The antibody Fv in this example covered a loop-rich surface of ribonuclease H from Alphaproteobacteria. The patch joined a loop of glycines and prolines, a neighbouring polar loop and the C-terminal tail, bordered by parts of a strand and of helices.

Target sequence: MGIKIYTDGSCLGNPGPGGWAAIIILNSVKKELSGGEKNTTNNRMELTAAIKSLEYFKKLKEQKNINETIKVYTDSNYVKDGISSWIYKWEKNNWKTSDKKNVKNIDLWKKLKELTKIYTVEWFWVKGHSNNPMNELADKLAKQATPI

Starting Fv: VH: EVQLQESGPSLVKPSQTLSLTCSVTGDSITNGFSSWIRKFPGNKLEYMGYIDPDGDTYYHPSLKSRISITRDTSKNQHYLQLSSVTTEDTATYYCANDFTRYWGEGTLVTVSA VL: DIVLTQSPATLSVTPGDSVSLSCRASQSISDKLHWYQQKSHESPRLLIKYAEISLSGIPSRFSGSGSGTDFTLSINSVETEDFGMYFCQQANEKPLTFGGGTKLEIK

In silico complex, binder last:
Amino acid sequence: MGIKIYTDGSCLGNPGPGGWAAIIILNSVKKELSGGEKNTTNNRMELTAAIKSLEYFKKLKEQKNINETIKVYTDSNYVKDGISSWIYKWEKNNWKTSDKKNVKNIDLWKKLKELTKIYTVEWFWVKGHSNNPMNELADKLAKQATPI
Amino acid sequence: EVQLQESGPSLVKPSQTLSLTCSVTGDSITNGFSSWIRKFPGNKLEYMGYIDPDGDTYYHPSLKSRISITRDTSKNQHYLQLSSVTTEDTATYYCANDFTRYWGEGTLVTVSA
Amino acid sequence: DIVLTQSPATLSVTPGDSVSLSCRASQSISDKLHWYQQKSHESPRLLIKYAEISLSGIPSRFSGSGSGTDFTLSINSVETEDFGMYFCQQANEKPLTFGGGTKLEIK
């Protein structure tokens, strides 16, 4: 009865053109979201997929009272480890790495963090190139959306 | 719909600068990567570099001391300059847009004394 | 630099035959491999992106497969307009590189 989201992102050249996708399973109905950017990175597309999927619920006026746990599946260790662990250290360290450099993609990390305050989100890692059909679909949609 | 056309000299002398223009219609050059690729005799293709939507450039490391890719967004054109050419720069030169999605017709440039 | 090796260098076939063109990468490029067709006196045309995703307007007889280091372009029932050069290109990392090409010609 929960809400499941499968996300993926891809980028050519890196930096270069890229795409993102999310598959949302809500009340047994599948919703597909995707988009592309002509100048981006792999990690930015992975973050964007997660952000856009959670923003989908903000745009649904009829869904404003989502109390169910949202389960997000990603094959990106960057996204999973970042939102589950690294972000707490980054916030305490004023968004700097241990090498005193700015954390990359701060803009997207802040957006994602704010969305996880609105919804109860559980993050699951899915091995890339596994037999997970929804992850494979998200991967295909992200690549189709890549503007090339 | 999207169309690209290279223009410039077909013959260049060694040590001179090769200058080519890519004229683009059907889309703005600021909407994607504007690229230059060349095809040597024998069908070898080399990706020379690009100018991205923000105006930042990338150049193949073997060319970076001699290559310049620029653009004029008001004319919807992008440009290749390759300095200090030798006969080994003889090739068909292509411009491309949206990375490598759309290609021009190509122009043969011969470098000969 | 990532080297792409295409084989065979030349394929001689009769229209109606089905063929497979190979592209092998010197290291893994995931699925960030593109296929281009270049007919005589024409510019290259992008057929397949991301190893297996056909561009709009590409005939269904063209299909791509593979990931990692081994990639294949398949043409089911070759037509007379299919003869020409086929190139693979990787976009996993810079410098972006092309294969040496396969010439598809009439027997």

Nothing was measured in a laboratory: every structure was predicted, and every effect was judged by computation. Residues were numbered sequentially along each chain, not by an antibody scheme. Each variant was built on and compared with the best design so far, called the reference, which was initially the starting Fv.

Changing heavy-chain proline 53 to valine greatly decreased the predicted affinity. Pro53, in CDR-H2, had rested against target Asn39, whereas the variant could not be placed on the target with confidence. Valine is similar in size but lacks the ring that restrains the backbone, so proline may have held the loop in a useful shape.

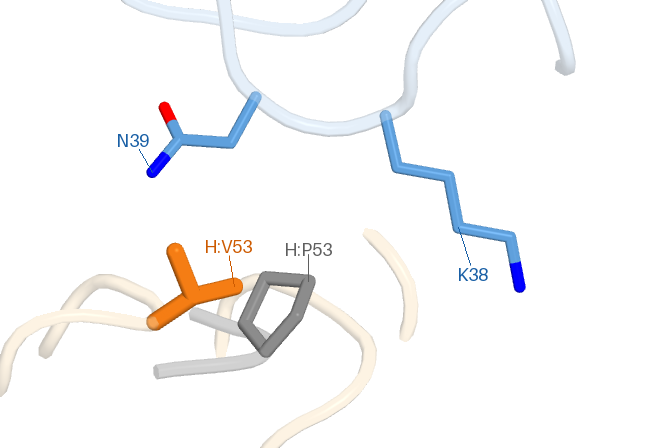
Heavy-chain proline 53 to valine is shown near target Lys38 and Asn39, with the old side chain gray, the new one orange and target residues blue. In every panel, a dashed line is a polar contact in that particular model; the text counts only contacts that most of the models share.

For the heavy-chain phenylalanine 33 to leucine variant, modelled binding was far weaker than that of the reference. The CDR-H1 ring had lain against target Gly16, Lys38 and Asn39, and no reliable complex emerged without it. Glycine leaves its backbone exposed, and a flat ring probably covered that surface better than a branched side chain could.

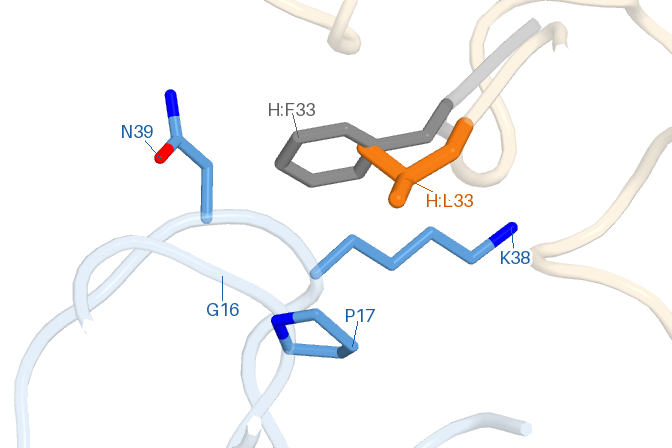
Heavy-chain phenylalanine 33 to leucine is overlaid on the earlier design's pose, beside target Gly16, Pro17, Lys38 and Asn39.

The outcome of light-chain leucine 55 to threonine was a loss of predicted binding. Leu55, in CDR-L2, had only grazed target Ile148, yet the variant's position on the target became uncertain. So marginal a contact did not explain the loss, although the leucine may have supported nearby binder residues.

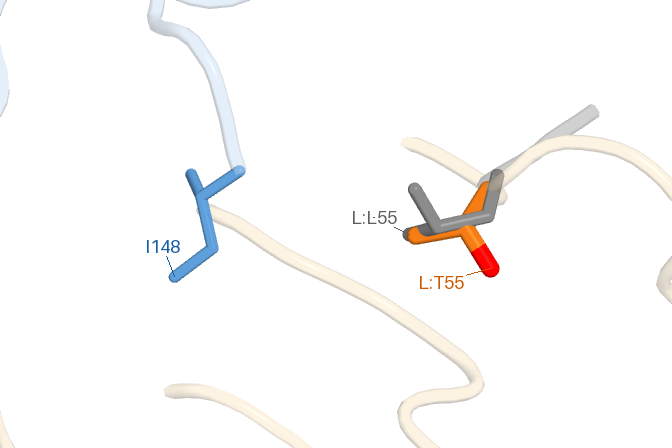
Light-chain leucine 55 to threonine is shown beside target Ile148.

When heavy-chain aspartate 98 was changed to asparagine, computed affinity rose, and the variant became the reference. This CDR-H3 residue gave up a salt bridge to target Lys38 and merely brushed target Ile148. Elsewhere, heavy-chain Thr30 gained a backbone hydrogen bond with target Lys38, and heavy-chain Phe99 settled against target Leu12. Removing water from a charged group is costly, and the salt bridge may not have repaid that cost.

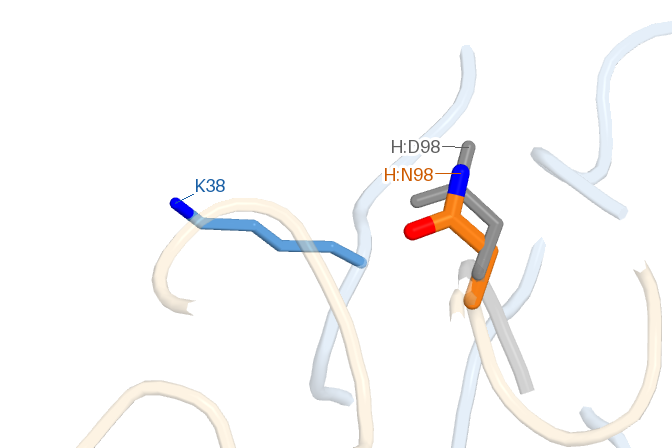
Heavy-chain aspartate 98 to asparagine is shown with target Lys38.

Changing the new heavy-chain asparagine 98 to tryptophan decreased the expected affinity, so asparagine stayed. The indole reached target Lys38 and Pro147, while heavy-chain Asn31 engaged target Lys38 and light-chain His34 met target Ile148. However, the contacts just gained by heavy-chain Thr30 and Phe99 disappeared. The bulky ring seemed to make its own contacts at the expense of a better overall fit.

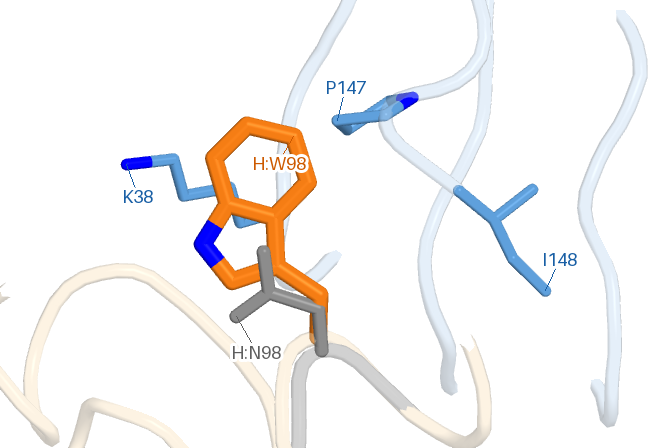
Heavy-chain asparagine 98 to tryptophan is shown among target Lys38, Pro147 and Ile148.

The heavy-chain arginine 101 to tyrosine variant was predicted to bind far more weakly than the reference. Arg101, in CDR-H3, had leaned on target Ile148, and the variant gave no dependable binding geometry. A rigid ring may have fitted poorly where a flexible side chain had met the target's tail.

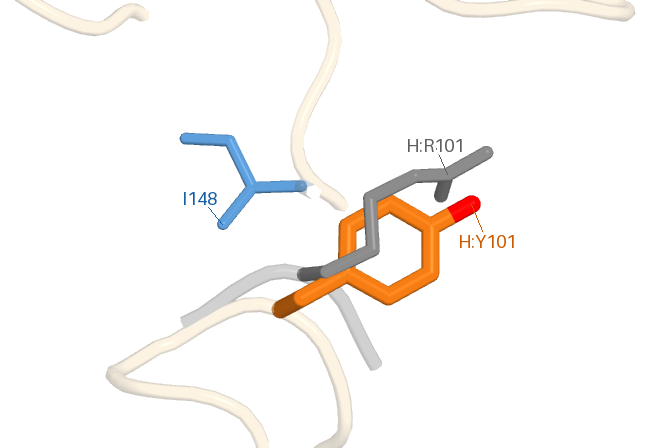
Heavy-chain arginine 101 to tyrosine is shown next to target Ile148.

The edit of light-chain lysine 94 to aspartate brought a large loss of modelled binding. Lys94, in CDR-L3, had hydrogen-bonded to the backbone of target Gly13, but with aspartate the complex could not be modelled confidently. Shorter and negatively charged, aspartate cannot donate a hydrogen bond to a backbone carbonyl, which plausibly made it a poor partner for this loop.

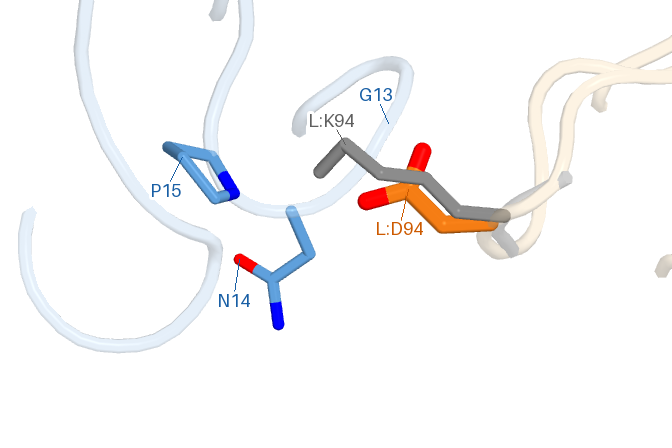
Light-chain lysine 94 to aspartate is shown by target Gly13, Asn14 and Pro15.

With heavy-chain aspartate 52 changed to asparagine, predicted affinity rose, and the edit was carried forward. The CDR-H2 residue's hydrogen bond to target Asn39 dwindled to a faint contact. Meanwhile, heavy-chain Asp27 formed a salt bridge with target Lys38, heavy-chain Asn98 packed against that lysine, and heavy-chain Phe33 reached target Pro15. These gains may have outweighed the contacts lost by heavy-chain Thr30 and Phe99 and the broken hydrogen bond between light-chain Lys32 and target Asn42.

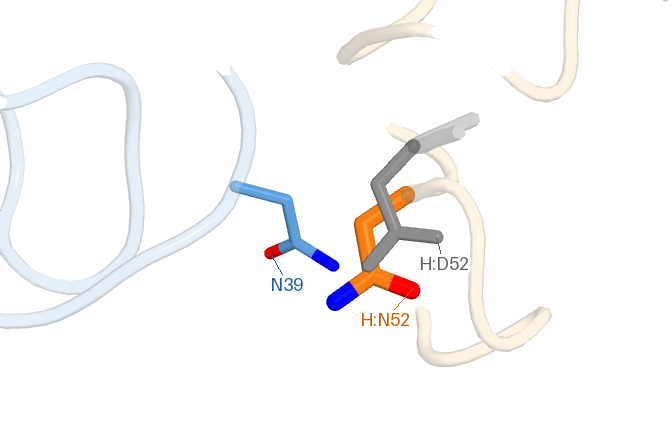
Heavy-chain aspartate 52 to asparagine is shown with target Asn39.

Changing light-chain serine 30 to aspartate did not appreciably alter the computed affinity, and the reference stood. In CDR-L1, a glancing contact with target His129 became a hydrogen bond, but heavy-chain Asn98 lost its bond to the backbone of target Pro147.

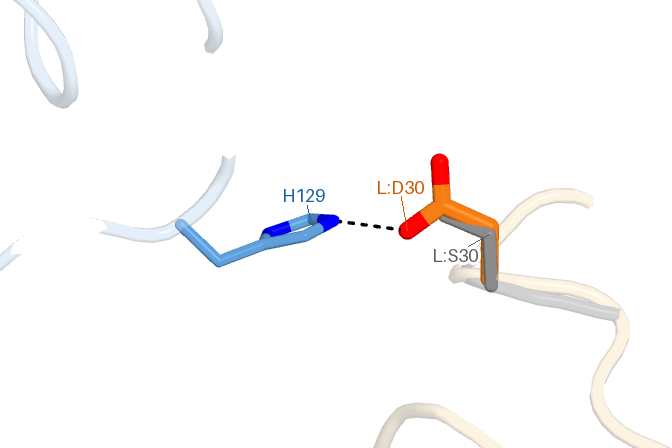
Light-chain serine 30 to aspartate is shown near target His129.

For the light-chain alanine 91 to leucine variant, predicted binding was stronger than that of the reference, which it replaced. Both residues at this CDR-L3 position lay against target Leu12 and shared a main-chain hydrogen bond with target Gly13. Light-chain Lys32 regained its bond to target Asn42, while light-chain Leu46 no longer packed against target Ile148. The larger hydrophobic side chain probably filled the space beside target Leu12 more completely.

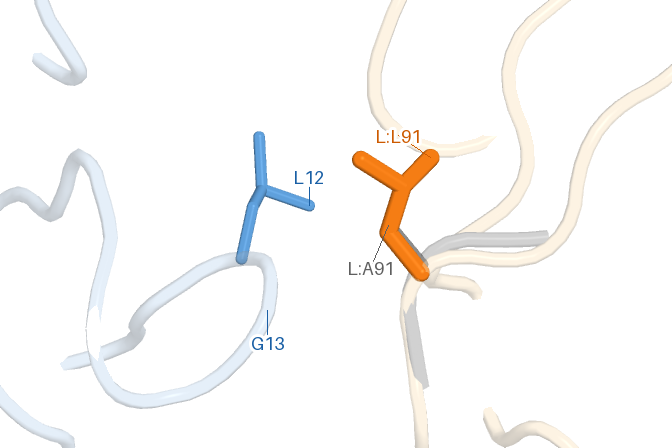
Light-chain alanine 91 to leucine is shown against target Leu12 and Gly13.

On this new reference, the outcome of light-chain serine 30 to aspartate was no real change in modelled binding. Where serine had skimmed target His129, aspartate both hydrogen-bonded to it and packed against it, with nothing lost elsewhere. The contact thus seemed worth little, perhaps because water competes well at the edge of an interface. Serine was retained.

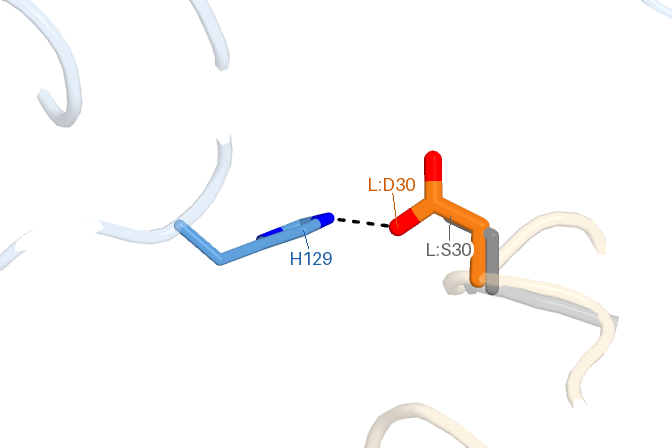
Light-chain serine 30 to aspartate is drawn alongside target His129.

When heavy-chain phenylalanine 33 was changed to aspartate, expected affinity fell sharply. The ring had covered target Pro15, Gly16 and Asn39, whereas aspartate found no lasting partner, and heavy-chain Asn98 lost its hold on target Lys38 and Pro147. New contacts from heavy-chain Phe99 and light-chain Lys94 did not compensate. Together with the leucine variant, this suggested a need for a broad aromatic face, and phenylalanine stayed.

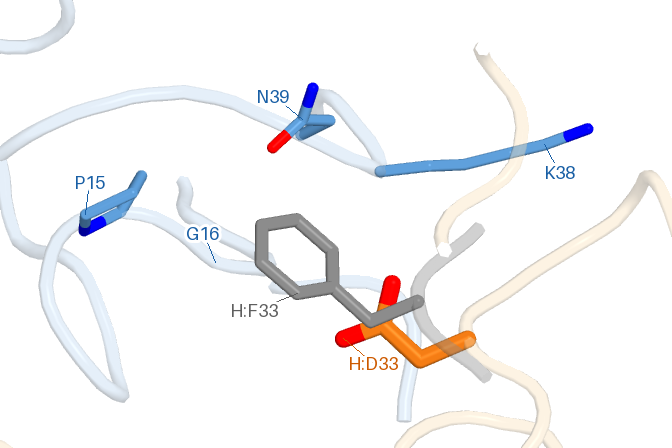
Heavy-chain phenylalanine 33 to aspartate is shown with target Pro15, Gly16, Lys38 and Asn39.

Made together, the light-chain edits histidine 34 to glutamine, leucine 55 to methionine and lysine 94 to tyrosine increased the predicted affinity, and all entered the reference. His34, in CDR-L1, had packed against target Leu12, while Gln34 only brushed target Leu12 and Ile148. Met55, like leucine, scarcely reached target Ile148. Lys94 had by now been bonded to the backbone of target Asn14; Tyr94 instead lay along target Gly13 and Asn14 and hydrogen-bonded to the backbone of target Pro15. Heavy-chain Phe99 also gained packing against target Leu12 and Ile148. Tyrosine's flat ring and hydroxyl donor plausibly suited the exposed backbone, but no edit could be credited alone.

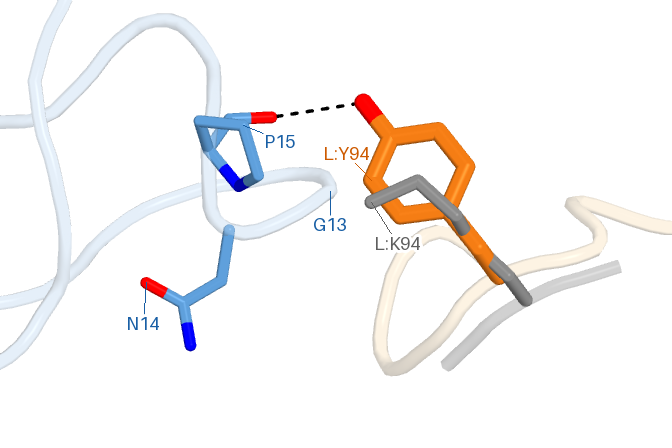
Light-chain lysine 94 to tyrosine is shown along target Gly13, Asn14 and Pro15.

For the heavy-chain asparagine 98 to methionine variant, computed binding was on par with that of the reference, and the edit was not kept. Asparagine had packed against target Lys38 and bonded to the backbone of target Pro147. Methionine simply rested on that proline, and the salt bridge from heavy-chain Asp27 to target Lys38 vanished. Nonpolar packing may have roughly balanced the lost contacts.

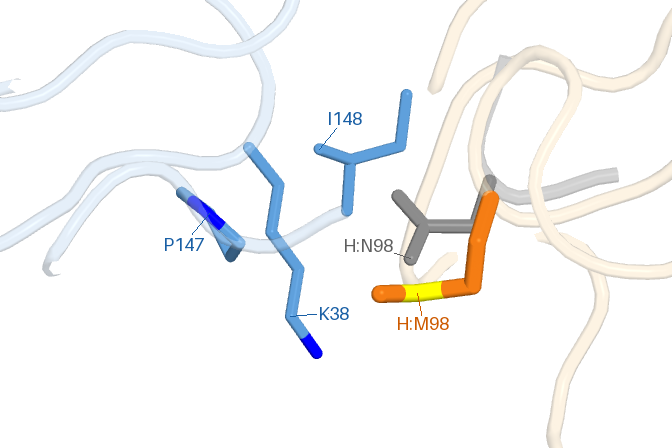
Heavy-chain asparagine 98 to methionine is shown among target Lys38, Pro147 and Ile148.

The best design overall carried heavy-chain Asn52 and Asn98 with light-chain Gln34, Met55, Leu91 and Tyr94. Its interface was modelled with confidence, and its predicted binding was far better than that of the starting Fv.

Final Fv: VH: EVQLQESGPSLVKPSQTLSLTCSVTGDSITNGFSSWIRKFPGNKLEYMGYINPDGDTYYHPSLKSRISITRDTSKNQHYLQLSSVTTEDTATYYCANNFTRYWGEGTLVTVSA VL: DIVLTQSPATLSVTPGDSVSLSCRASQSISDKLQWYQQKSHESPRLLIKYAEISMSGIPSRFSGSGSGTDFTLSINSVETEDFGMYFCQQLNEYPLTFGGGTKLEIK

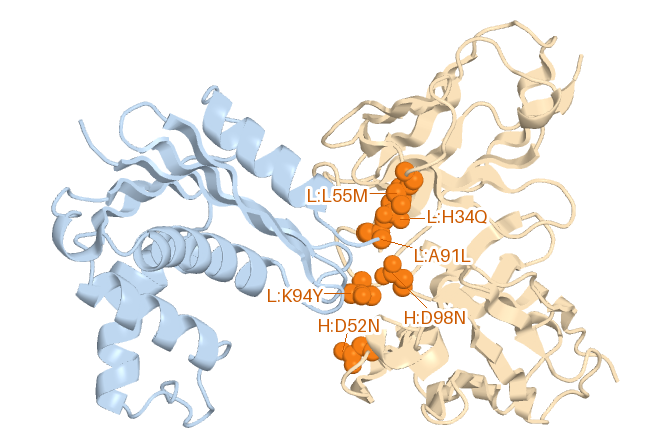
The final complex is shown with the target pale blue, the binder pale orange and the side chains that differ from the start as orange spheres.

Against this target, the predictions favored flat or hydrophobic side chains over its loop from Leu12 to Pro17: phenylalanine at heavy-chain 33, leucine at light-chain 91 and, as part of a combined edit, tyrosine at light-chain 94. They also favored keeping heavy-chain Pro53 by target Asn39 and heavy-chain Arg101 by target Ile148, with a sizeable nonpolar residue at light-chain 55. Neutral asparagine was preferred to aspartate at heavy-chain 52 and 98, and methionine was tolerated at 98. Heavy-chain Phe99 and light-chain Lys32, Lys49 and Tyr50 carried much of the remaining modelled interface, although they were never varied.

The predictions disfavored aspartate facing the target's glycine-rich loop, loss of the ring at heavy-chain 33, tryptophan at heavy-chain 98 and threonine at light-chain 55. An added hydrogen bond to target His129 offered no clear predicted benefit.